# Designing a minibinder against an Actinomycetes methyltransferase

The binder covers a surface of an Actinomycetes methyltransferase where helices meet β-strands, with hydrophobic side chains lying beside acidic ones. It is a minibinder of 63 residues.

Target sequence: MPRGANVFEYGGGGSTLWLHDLGASLISVEHDPVWFEVLREKLPNECRVIHQPVQSEGACEAETAPGEFYDNYVHSIDGVANDSLDLVVVDGRTRVDCVRAARAKVAPGGILLLDDSDRSNYRKAGAILQGWMRTDYRGLKPGGGGTVQTSIFEKPDI

Starting binder: SLKKLAEILVYARYMMKQLAKRYKKDGEIDLIEAFYEIYEEAKEHVKNDPDSPLDITTSLNKQ

Folding the sequences together gives this model.
């Protein structure tokens, strides 16, 4: 594992803890206030988890929740230097907007992981990340109910 | 390698979603210990089956 890998994570959870334990320089952004409080209570204080809650207006509207905007959430990555992140995890709200905001931040040879999204979101992400190597991982949901997909996009190492 | 880490996260994040749902429902799970258990399982799964990191339904169904 590269020591000091730079990671930005949309959606906090167990991976926040693991990446921290592996020595990553990590920022995790969580939109859900209830989950954020759980993470703050349970995770070590050294884990950097930032709360960016839903907004009532903006440009980044959630397709599944009209009237909910996530501009602050999406743009929490804007202060990160271009070409500096080894890994971006996209697993929160407004994932296509997050992919768009993160694209320039991923270093050559770096990875963007897009989790548990629908076919439309994967197609749009593929268009934004045109030229990146894409690997799709599909599995069966526990207890039936179809399949789940996570995709890894690798930025060319120039 | 960074690619291998990402593959471990593919497996682990799927399992974490199920854990989070259970925690929000009843709250009785030791969340931190469960996180570590899932991570160790994910590392072993990817090591033993590198071509199918999301084929985890068999493991969950065996419980």
């Amino acid at each position: 594992m590269p020591r000091g890998a730079n990671v930005f994570e949309y959606g906090g959870g167990g991976s926040t803890l693991w990446l921290h334990d592996l020595g990553a320089s990590l920022i995790s952004v969580e939109h859900d206030p209830v989950w954020f409080e759980v993470l703050r209570e349970k995770l070590p204080n050294e884990c950097r988890v930032i709360h960016q809650p839903v907004q009532s207006e903006g440009a980044c509207e959630a397709e599944t929740a009209p009237g909910e905007f996530y501009d602050n959430y999406v743009h929490s990555i804007d202060g990160v230097a271009n070409d500096s992140l080894d890994l971006v995890v996209v697993d929160g709200r407004t994932r296509v907007d997050c992919v768009r905001a993160a694209r320039a931040k991923v270093a050559p040879g770096g990875i963007l992981l897009l989790d548990d999204s629908d076919r439309s979101n994967y197609r749009k992400a593929g268009a934004i990340l045109q030229g990146w190597m894409r690997t799709d991982y599909r599995g069966l949901k526990p207890g039936g109910g179809g399949t789940v997909q996570t995709s890894i996009f690798e930025k060319p190492d120039i | 390698s960074l690619k291998k880490l990402a593959e471990i996260l593919v497996y682990a994040r799927y399992m974490m979603k199920q854990l989070a749902k259970r925690y929000k429902k009843d709250g009785e799970i030791d969340l931190i210990e469960a996180f570590y258990e899932i991570y160790e399982e994910a590392k072993e799964h990817v090591k033993n089956d590198p071509d199918s990191p999301l084929d985890i339904t068999t493991s969950l169904n065996k419980q």

Nothing here is measured in a lab: the structures are predicted, and each outcome is computed from them. Target residues are identified as such, and all others belong to the binder. Each trial starts from the best design so far and is compared with it.

## Trial 1: L2D

L2D is computed to be neutral and is not kept. In the first helix, L2 rests against target D86 and I111. Aspartate gives up that packing and puts a negative charge near target D86. The binder also shifts and gains backbone hydrogen bonds to target D136 and R138, which may compensate.

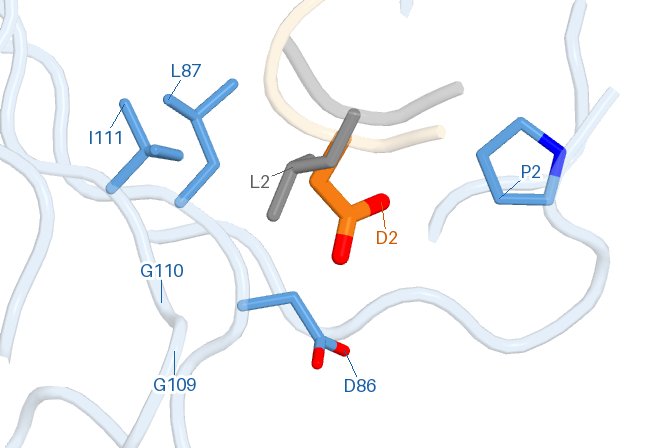
L2D, with the old side chain in gray, the new one in orange, and target residues including D86 and I111 in blue. Throughout, dashed lines are the polar contacts of just the one model drawn; some don't hold up in repeat predictions, and the text doesn't count them.

## Trial 2: L9F and Y39R

Together, L9F and Y39R make little predicted difference, and neither is retained. The larger F9 keeps leucine's contacts with target S15 and W18 and adds target L19 and L113. R39 stays against target W18 but loses tyrosine's contact with target L22. The pose shifts, and the two effects cannot be separated.

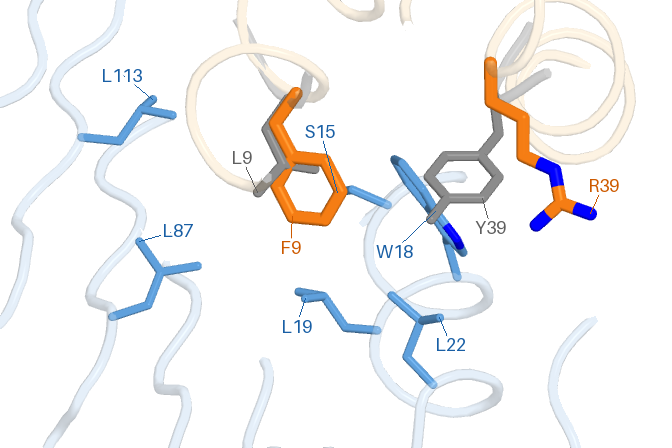
L9F and Y39R with target S15, W18, L19, L22 and L113.

## Trial 3: A6F

A6F leaves the prediction about level, so alanine stays. Both side chains touch target I111 and I152, and the ring also reaches target L87. Hydrogen bonds appear along the binder's strand, but L2 and K3 lose packing, suggesting that the added bulk trades one set of contacts for another.

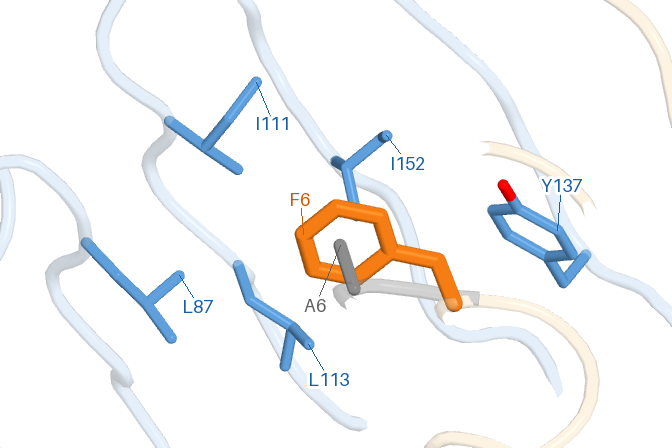
A6F beside target L87, I111 and I152.

## Trial 4: D55T and S59T

D55T with S59T gives a predicted gain, and both are carried forward. Neither strand position had a steady target contact before. In the shifted pose, T55 and T59 form backbone-to-backbone hydrogen bonds with target R138 and R134, respectively. Threonine favors β-strands and may help this segment pair with the target's strand, though neither replacement can be credited alone.

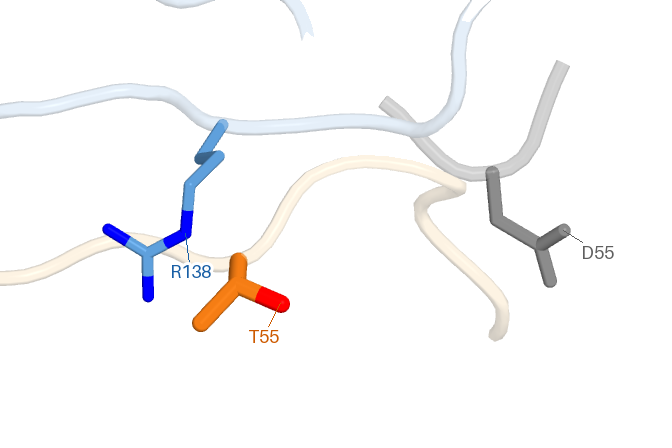
D55T near target R138, with the old binder laid onto the new pose.

## Trial 5: Q63N

Q63N has no clear computed effect and is set aside. The terminal glutamine lies against target G126, whereas the shorter asparagine only grazes target Q130. A flexible chain end may contribute little with either amide.

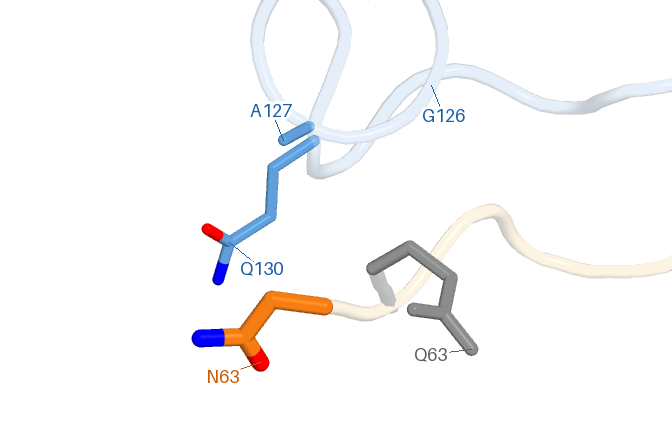
Q63N with target G126, A127 and Q130.

## Trial 6: A12G

A12G is computed to be favorable and joins the best design so far. Neither residue holds a steady target contact from this first-helix position. Nearby, R13 gains a salt bridge with target E9, and L9 exchanges target L113 for target L19. Glycine usually destabilizes helices, but removing the methyl group may let this one settle differently against the target.

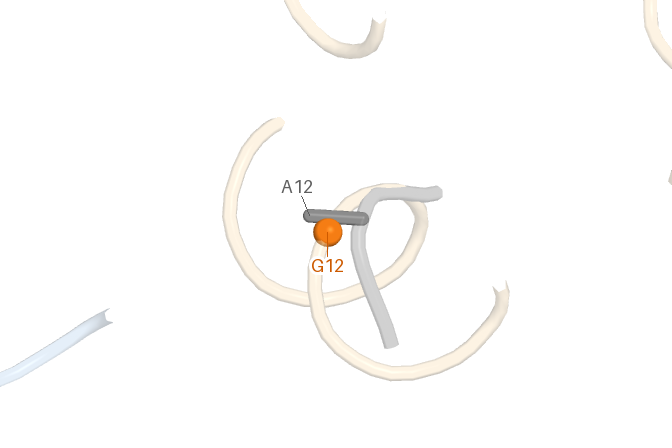
A12G, with no target residue close enough to draw.

## Trial 7: Y23F

Y23F brings a predicted loss, and tyrosine remains. Y23, in the first helix, brushes target V38, while phenylalanine has no lasting contact. The replacement removes only a hydroxyl, and no hydrogen bond to the target accounts for its value.

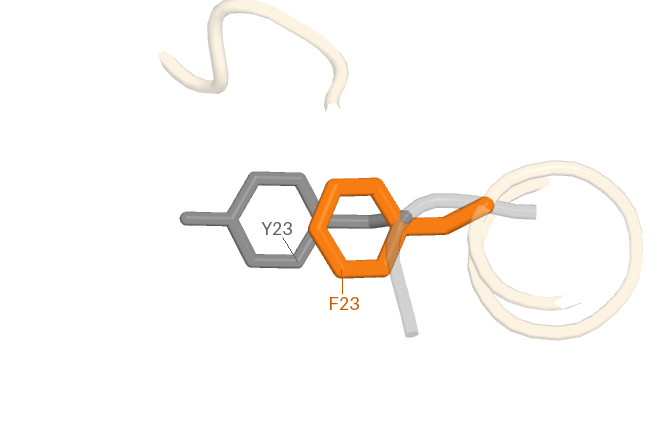
Y23F, with the old binder laid onto the new pose.

## Trial 8: K21R

The prediction is essentially unchanged by K21R, which is not adopted. Arginine preserves the positive charge in the first helix and turns a glancing contact with target P142 into fuller packing, apparently to little benefit.

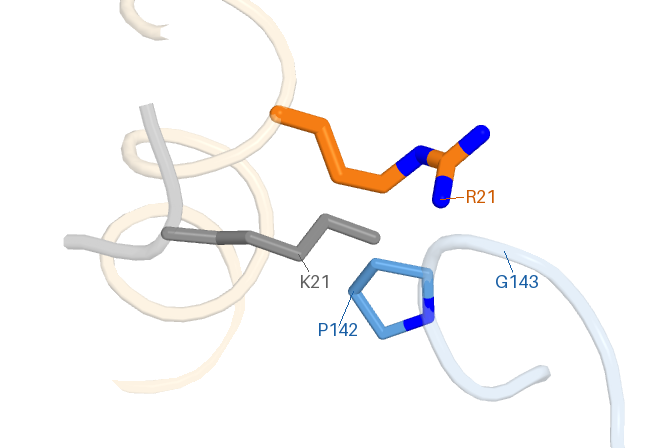
K21R near target P142 and G143, with the old binder laid onto the new pose.

## Trial 9: Y39F

Y39F is computed to be unfavorable and is dropped. In the second helix, Y39 sits against target G14, S15 and W18. Phenylalanine keeps only the last two, and F35 loses contact with target L17. The hydroxyl may help seat this helix on the target.

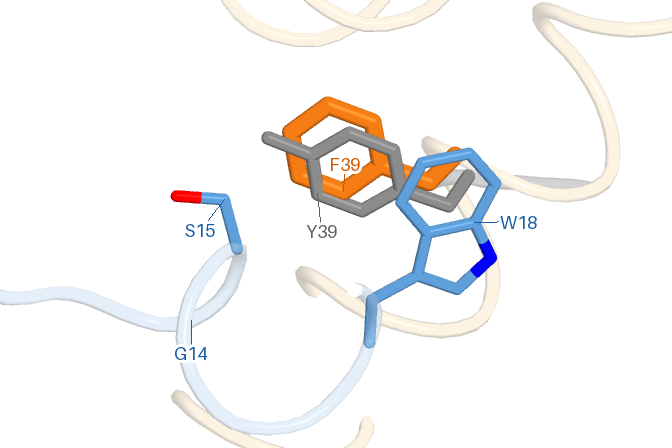
Y39F with target G14, S15 and W18.

## Trial 10: I56P

A predicted gain follows I56P, which is kept. Both residues lie against target Y137, so the local contact does not explain the result. Position 56 falls between strand residues that hydrogen-bond to the target's backbone, and proline may stiffen the segment without removing a needed donor. Elsewhere, Y14 gains contact with target P142, and F35 and I38 with target W18.

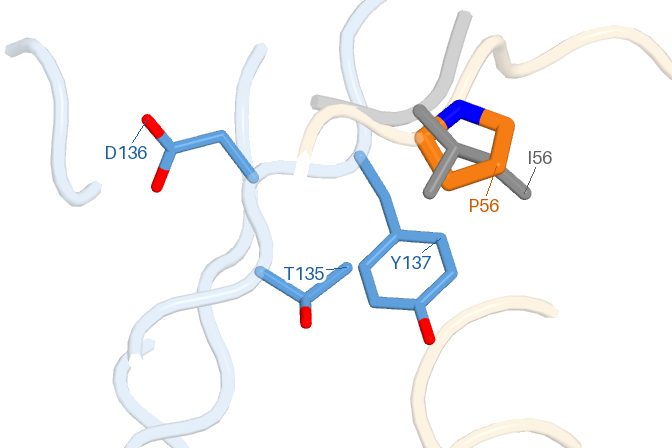
I56P alongside target T135, D136 and Y137.

## Trial 11: L54I

L54I causes a large predicted loss and is discarded. In the loop just before the strand, leucine contacts target Y137 and R138, while isoleucine reaches only the former. The two are the same size, so branching next to the backbone may fit poorly here.

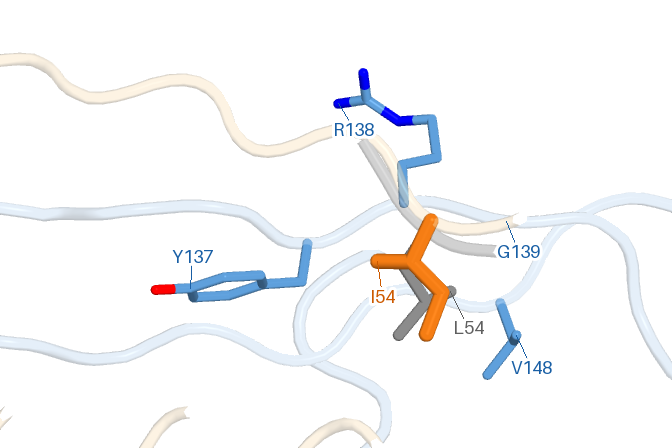
L54I with target Y137, R138, G139 and V148.

## Trial 12: P53T

P53T is computed to be unfavorable, so proline stays. This loop residue skims target R138, G139 and L140, and threonine skims only the first two. Farther away, L9 loses target S15, and R13 loses target G11 and V89. A looser loop might disturb the placement of the first helix.

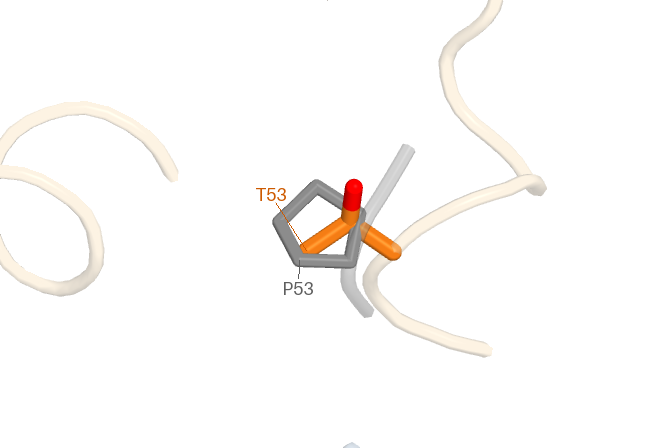
P53T, with no target residue near enough to show.

## Trial 13: Y11G

With Y11G comes a large predicted loss, and the replacement is rejected. The tyrosine ring leans on target Y137, a contact glycine cannot make. Consecutive glycines at positions 11 and 12 may also weaken the first helix.

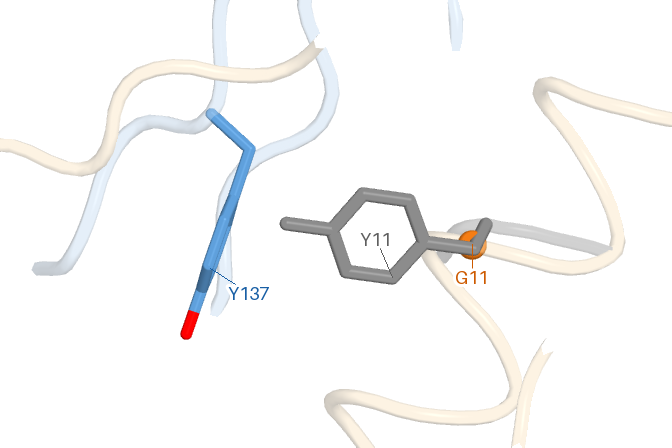
Y11G beside target Y137.

## Trial 14: I8N

I8N yields a predicted gain and is carried forward. In the first helix, I8 has no steady target partner, and asparagine only brushes target W18. Around it, L2, L5 and L9 gain packing with target G110, L22 and L113, respectively, although R13 loses its salt bridge with target E9. The benefit may come indirectly, from how the helix sits.

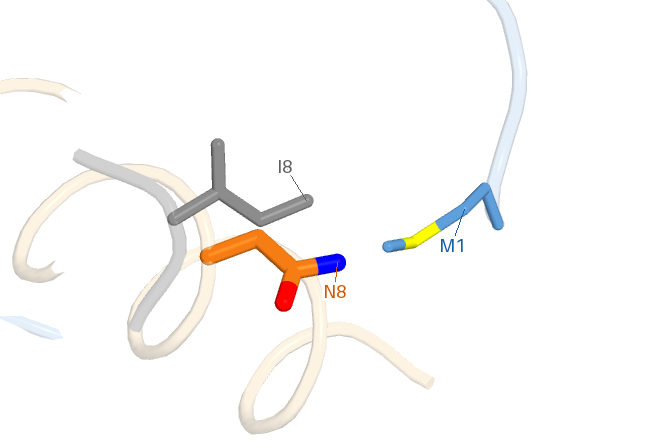
I8N near target M1.

## Trial 15: L54V

L54V results in a predicted loss and is not kept. Valine retains leucine's contacts with both target Y137 and R138, so touching these residues is not sufficient. Valine and isoleucine both branch at the β-carbon, which suggests that this loop position prefers leucine's shape.

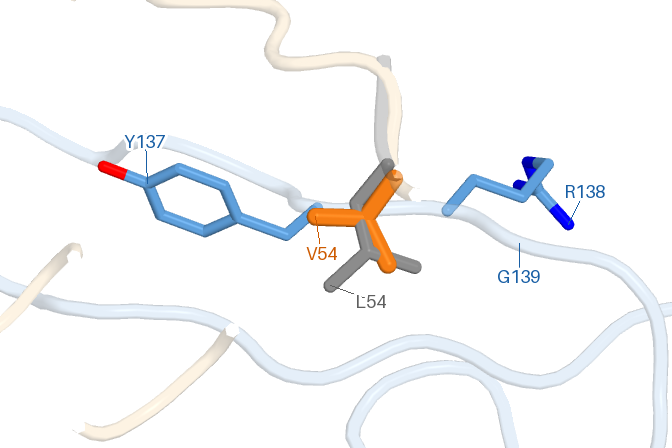
L54V with target Y137, R138 and G139.

## Trial 16: F35K

F35K is computed to be strongly unfavorable, and phenylalanine stays. From the second helix, its ring nestles among target G13, G14, W35, L39, K42 and L43. Lysine keeps only target W35. It probably fills this largely nonpolar pocket poorly, and its charge may be unwelcome near target K42.

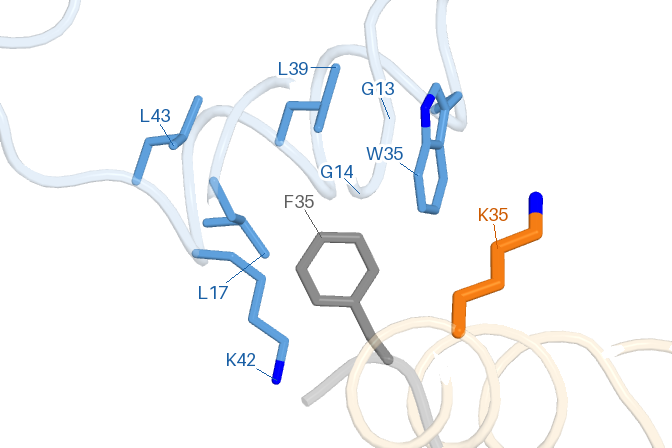
F35K among target G13, G14, W35, L39, K42 and L43.

## Trial 17: Q63N

On the updated design, Q63N is again computed to be neutral and is left out. Glutamine lightly touches target G126, A127 and Q130, while asparagine settles against target A127. The chain end seems to tolerate either length.

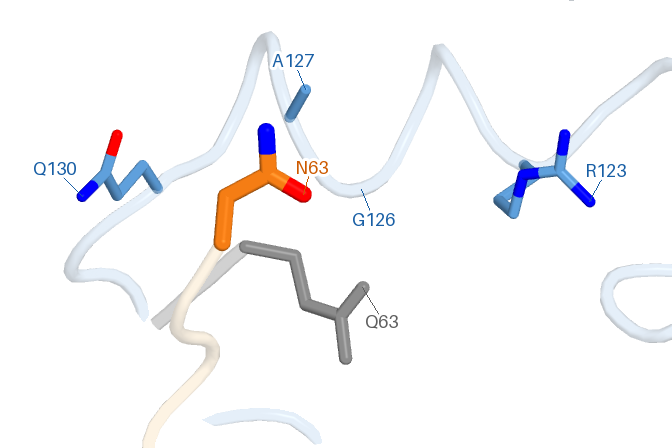
Q63N with target R123, G126, A127 and Q130.

## The resulting design

The best design overall comes from trial 14 and carries I8N, A12G, D55T, I56P and S59T. It shows a large predicted gain over the start, and its interface is modelled with confidence.

Final binder: SLKKLAENLVYGRYMMKQLAKRYKKDGEIDLIEAFYEIYEEAKEHVKNDPDSPLTPTTTLNKQ

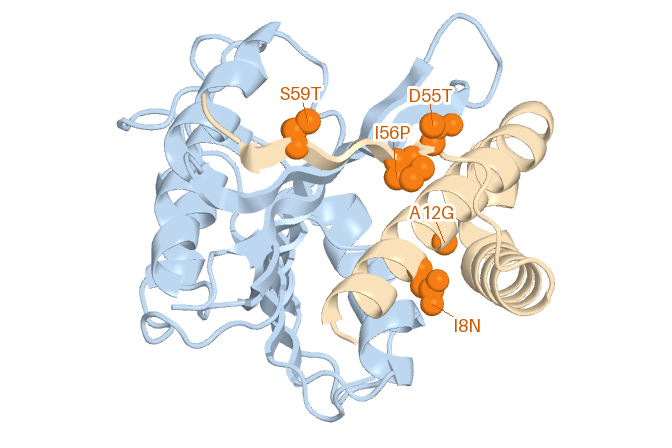
The final complex, with the target in pale blue, the binder in pale orange, and side chains that differ from the start as orange spheres.

## What this target wants from a binder

The predictions favor two helices packed against the target and a strand paired with its backbone. In the first helix, nonpolar L2, A6, L9 and V10 cover the patch around target I111 and L113, though positions 2, 6 and 9 show some tolerance. Positively charged R13 and K17, neither tested by replacement, form salt bridges with target D115, and R13 also with target D91. Asparagine at 8 and glycine at 12 are favored despite little direct contact. In the second helix, the predictions prefer aromatic F35 in its pocket and tyrosine at 39 beside target W18.

Along the strand, T55, T57 and T59 pair with the backbone of target R138, D136 and R134. The threonines at 55 and 59 are favored as a pair, as are proline at 56 and leucine at 54, both against target Y137.

The predictions argue most strongly against lysine at 35, glycine at 11 and isoleucine at 54. They also disfavor valine at 54, threonine at 53, and removing the hydroxyl from Y23 or Y39.